The target is a DUF4377 domain-containing protein from Flaviramulus basaltis: MPKNWNRKKLIIFLLIIGILLNCTKNNEISDVNIRLSNISDLNFENIIVNPGSSERVNYGNIDSGMFSDYKNFEKAYGYGFVELTANGEKYSIVPIDYVGESPLRDGDYTYQLDLVKRDGGYSELTINLIQE

The starting binder is a 122-residue nanobody: QVQLVESGGGLVQAGASLRLSCAASGSGLNSNAGFFGWYRQAPGKQRELVAAINAFDDSTNYADSVKGRFTISRDRAKNMVYLQMNSLKPEDTAVYYCNFAEFRGGRYEDSWGQGTQVTVSS

Numbering is sequential along each chain, not by an antibody scheme. The site spans target strands bearing F81, K90, S92, I93, R118, Y122 and E124, and loops bearing Y79 and V94 to I96. All three binder CDRs and part of the framework meet it. Every structure and outcome here is a computed prediction, untested by experiment. Each design makes substitutions in the incumbent, the best binder so far, and is compared with it.

## Design 1

R104P, in CDR3, has a strongly negative predicted effect. The arginine rests on target I96 and forms a salt bridge with target D97, whereas the variant has no reliable pose. Proline removes the charge and constrains the backbone, and either could unsettle the loop.

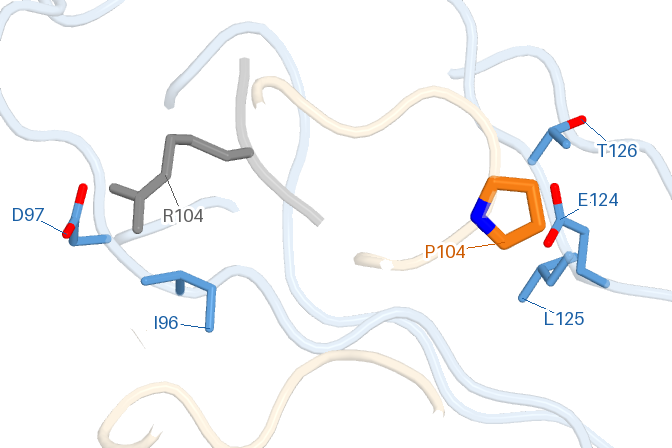
R104P, laid onto the earlier pose near target I96 and D97, with the old side chain gray, the new one orange and target residues blue. Each close-up shows one of several predicted models, with close polar atoms joined by dashes; the text counts only contacts that most of the models share.

## Design 2

For N61L in CDR2 with G106S in CDR3, the predicted effect is negative. Leucine keeps the asparagine's contact with target Y122, and serine presses on target Y79, which glycine only grazes. These contacts do not explain the decline.

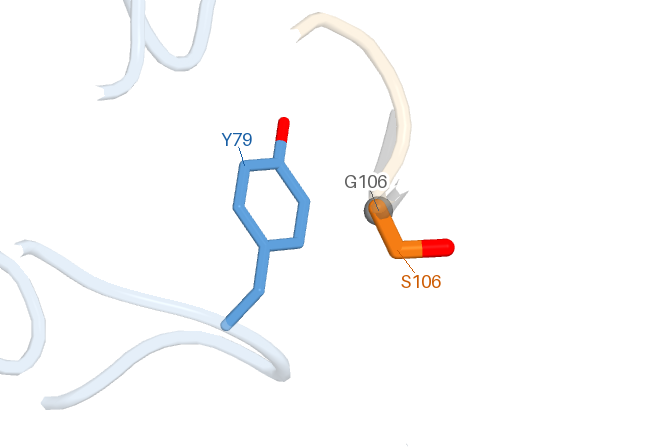
G106S beside target Y79.

## Design 3

Combining A52I in CDR2 with Y108L in CDR3 gives a large negative predicted effect. In the incumbent, A52 sits against target Y122 and Y108 against target E124. The variant cannot be placed with confidence, perhaps through crowding at 52 or loss of the ring at 108.

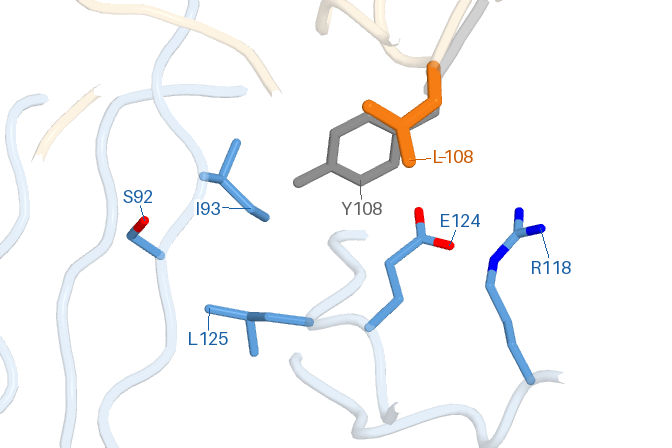
Y108L with target R118, E124 and L125.

## Design 4

N61Y and CDR3's F103Y together have a positive predicted effect and enter the incumbent. Y61 extends its contact from target Y122 to G121, and framework Y39 gains a hydrogen bond to target D119. Y103 keeps target Y79, I93 and the backbone hydrogen bond with I96, though its packing on target P95 and I127 recedes. Broader aromatic contact at 61 may help, but neither substitution is isolated.

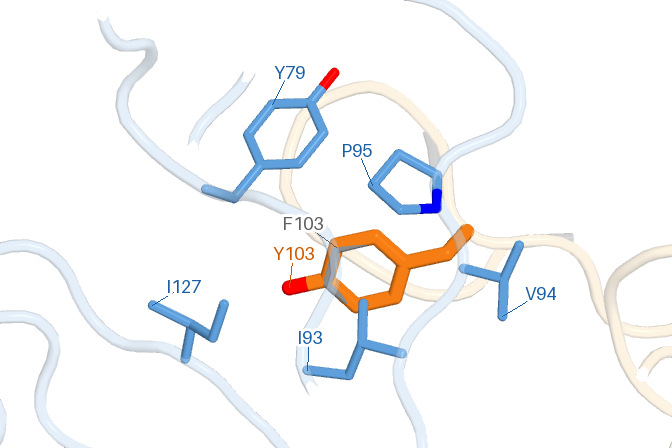
F103Y among target Y79, I93, P95 and I127.

## Design 5

The predicted effect of F35A in CDR1, the reversion Y103F and R104S is strongly negative, and no dependable pose emerges. The substitutions remove a ring lying on target Y122, the hydroxyl at 103 and the charge paired with target D97. Their contributions cannot be separated.

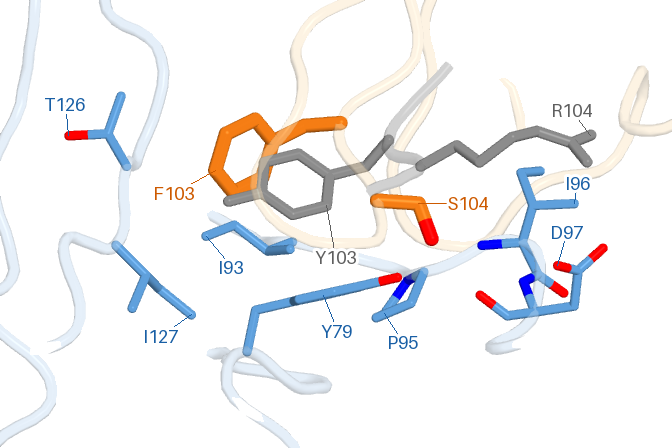
Y103F and R104S on the earlier pose, near target Y79, I93 and D97.

## Design 6

F35R with Y103F also has a large negative predicted effect. R35 still touches target Y122 and gains a salt bridge with target E124, but lies close to the positive target R118. F103 recovers target P95 and I127, and binder Y61 gains hydrogen bonds to the target backbone. However, binder Y39 loses its bonds to target R118 and D119, and binder A52 leaves target Y122. Charge repulsion may be disturbing this patch.

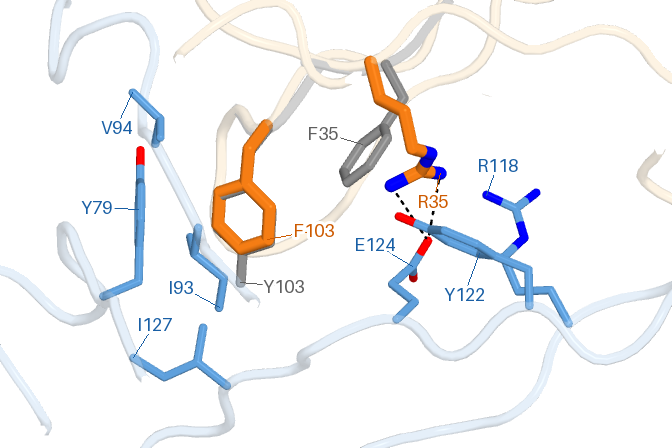
Y103F and F35R with target Y79, R118, Y122 and E124.

## Design 7

With N54A and Y61L in CDR2, the predicted effect is negative. Alanine cannot make the asparagine's hydrogen bond to target S92, and leucine keeps target Y122 but not G121. Binder F35 comes away from target Y122, and binder Y39 again loses its hydrogen bonds. New contacts, binder A33 with target I96 and binder D57 with target K90, apparently do not compensate.

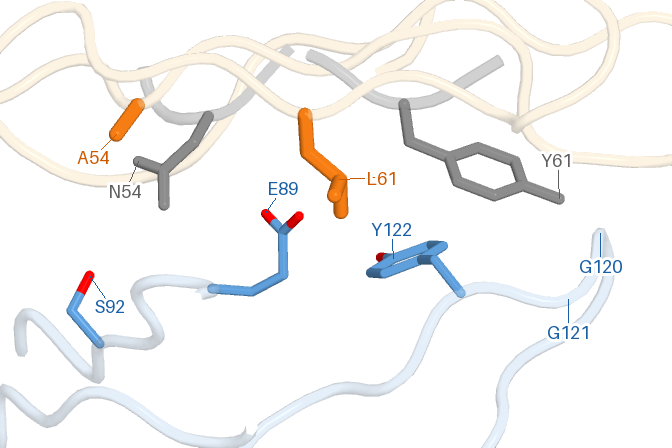
Y61L and N54A with target S92, G121 and Y122.

## Design 8

F35V, A52G and Y108V produce a strongly negative predicted effect, leaving the pose uncertain. Each shrinks a contacting side chain: 35 and 52 against target Y122, and 108 against target E124. Lost packing is a plausible cause, but no single position can be blamed.

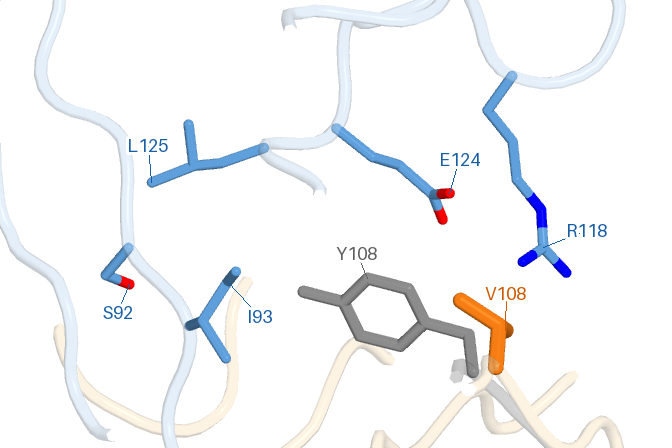
Y108V on the earlier pose, near target R118, E124 and L125.

## Design 9

G106K alone has a negative predicted effect. Lysine leans on target Y79, which glycine only brushes, while binder G105 loses its backbone hydrogen bond to that residue. A side chain here may disturb the shape of the loop.

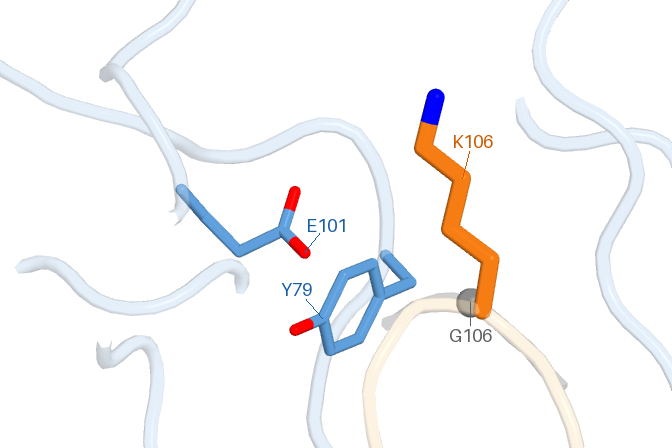
G106K near target Y79 and E101.

## Design 10

For Y103F with Y108G, the predicted effect is large and negative, and the model finds no convincing pose. Phenylalanine at 103 has already supported a pose, so suspicion falls more on removing the ring that lies against target E124.

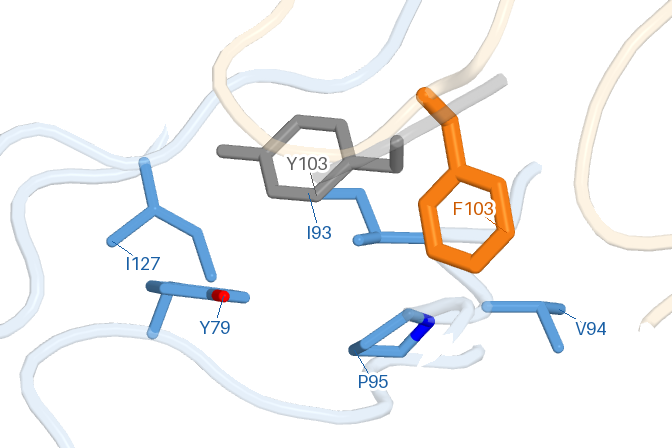
Y103F on the earlier pose, near target Y79, I93 and P95.

## Design 11

The CDR3 substitutions E102L, Y103M and Y108K have a strongly negative predicted effect. The original side chains meet target I96, target Y79 and I93, and target E124, respectively. The variant has no reliable placement, possibly because flexible chains replace both rings, even though lysine could in principle pair with target E124.

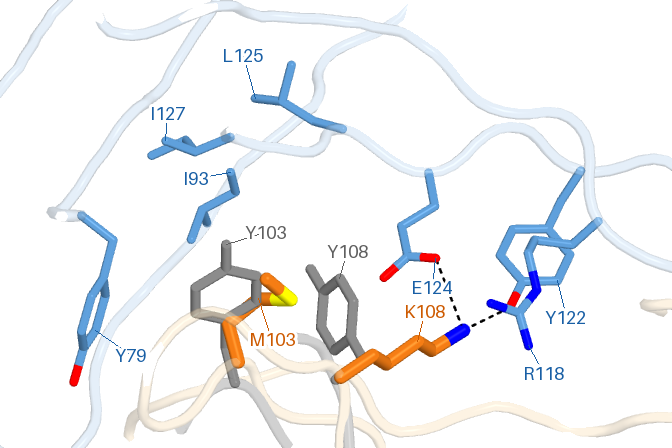
Y103M and Y108K with target Y79, I93 and E124.

## Design 12

Y108Q by itself has a large negative predicted effect, with no trustworthy pose. This isolates position 108. Glutamine can form hydrogen bonds but lacks the broad face that tyrosine lays against target E124, suggesting that the ring matters.

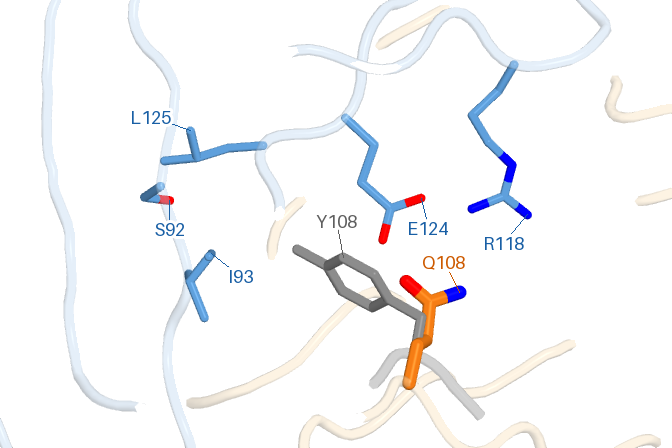
Y108Q near target E124 and L125.

## Design 13

The predicted effect of D57T, in CDR2, is positive, and it is carried forward. The incumbent's aspartate has no stable target contact, whereas threonine packs against target K90. A small neutral side chain may suit the lysine's hydrocarbon stem better than a charge that goes unpaired.

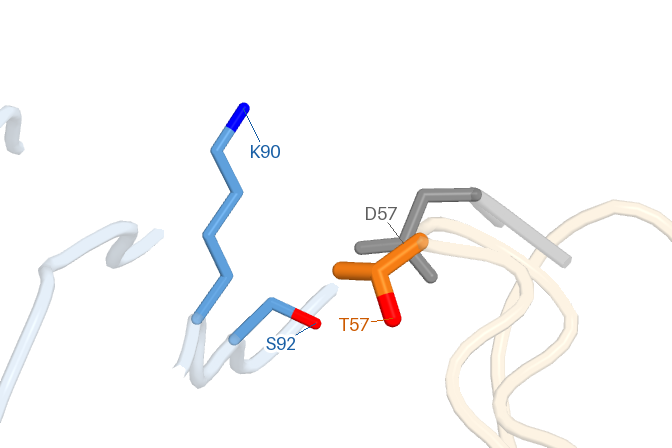
D57T beside target K90 and S92.

## Design 14

F35V, A55T in CDR2 and Y108W have a positive predicted effect, and all join the incumbent. Valine keeps the contact with target Y122, while position 55 makes no lasting target contact before or after. Tryptophan stays on target E124 and adds a hydrogen bond to the backbone of target L125, although a contact between binder Y103 and target P95 is lost. The new bond is a plausible source of the gain, but W108 is not tested alone.

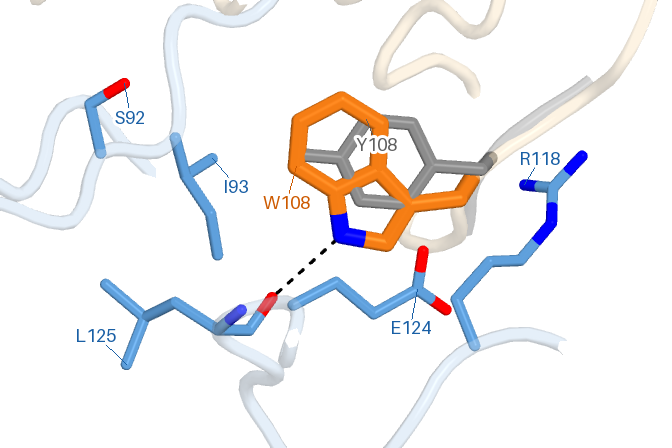
Y108W with target E124 and L125.

## Design 15

Pairing T57F with D110E in CDR3 gives a negative predicted effect. Phenylalanine spreads from target K90 onto E83, Y91 and S92, and glutamate preserves the salt bridge with target R118. Yet binder Y39 loses its hydrogen bond and packing with target D119. Either larger side chain might shift the binder enough to cause this.

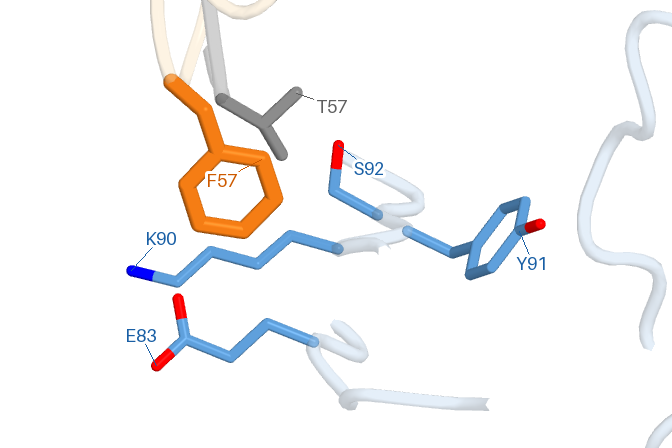
T57F against target E83, K90, Y91 and S92.

## Design 16

G106I has a negative predicted effect. Isoleucine turns a glancing contact with target Y79 into packing, which does not itself explain the result. Since designs with serine and lysine here also fall short, the loop may need glycine's backbone freedom.

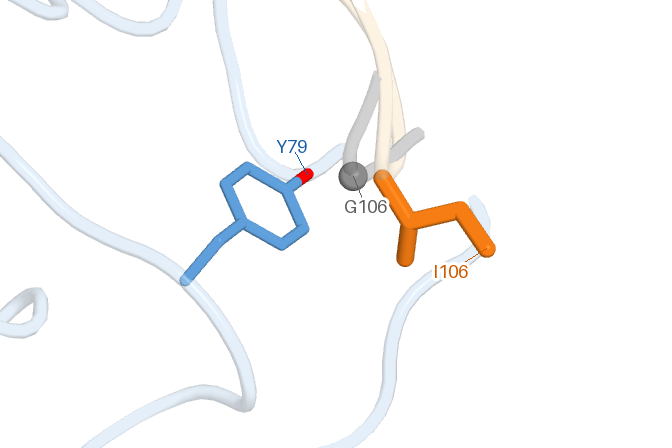
G106I beside target Y79.

## The resulting binder

Design 14 is the best overall. It carries F35V, A55T, D57T, N61Y, F103Y and Y108W, has a confidently modelled interface, and is predicted to be far better than the start.

Its sequence is: QVQLVESGGGLVQAGASLRLSCAASGSGLNSNAGVFGWYRQAPGKQRELVAAINTFTDSTYYADSVKGRFTISRDRAKNMVYLQMNSLKPEDTAVYYCNFAEYRGGRWEDSWGQGTQVTVSS

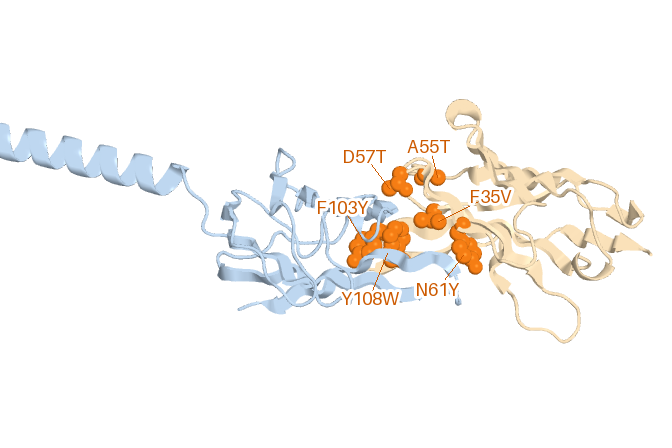
The final complex, with the target pale blue, the binder pale orange and side chains that differ from the start as orange spheres.

The predictions favor a CDR3 with a large aromatic at 108, lying on target E124 and, as tryptophan, bonding to the target L125 backbone. They also favor an aromatic at 103 against target Y79 and I93, with its backbone bonded to target I96. Glycine is preferred at 106, next to binder G105 and its bond to target Y79.

Around target Y122, the favored binder presents uncharged V35, L49, A52 and Y61. Binder Y39 hydrogen-bonds to target R118 and D119, and binder D110 pairs with target R118. Binder F56 covers target F81 and V94, while a small neutral residue at 57 meets target K90.

The models disfavor nonaromatic residues at 108, proline at 104 and side chains at 106. On evidence from combined substitutions only, they also caution against positive charge near target R118 and added bulk that costs binder Y39 its hydrogen bonds.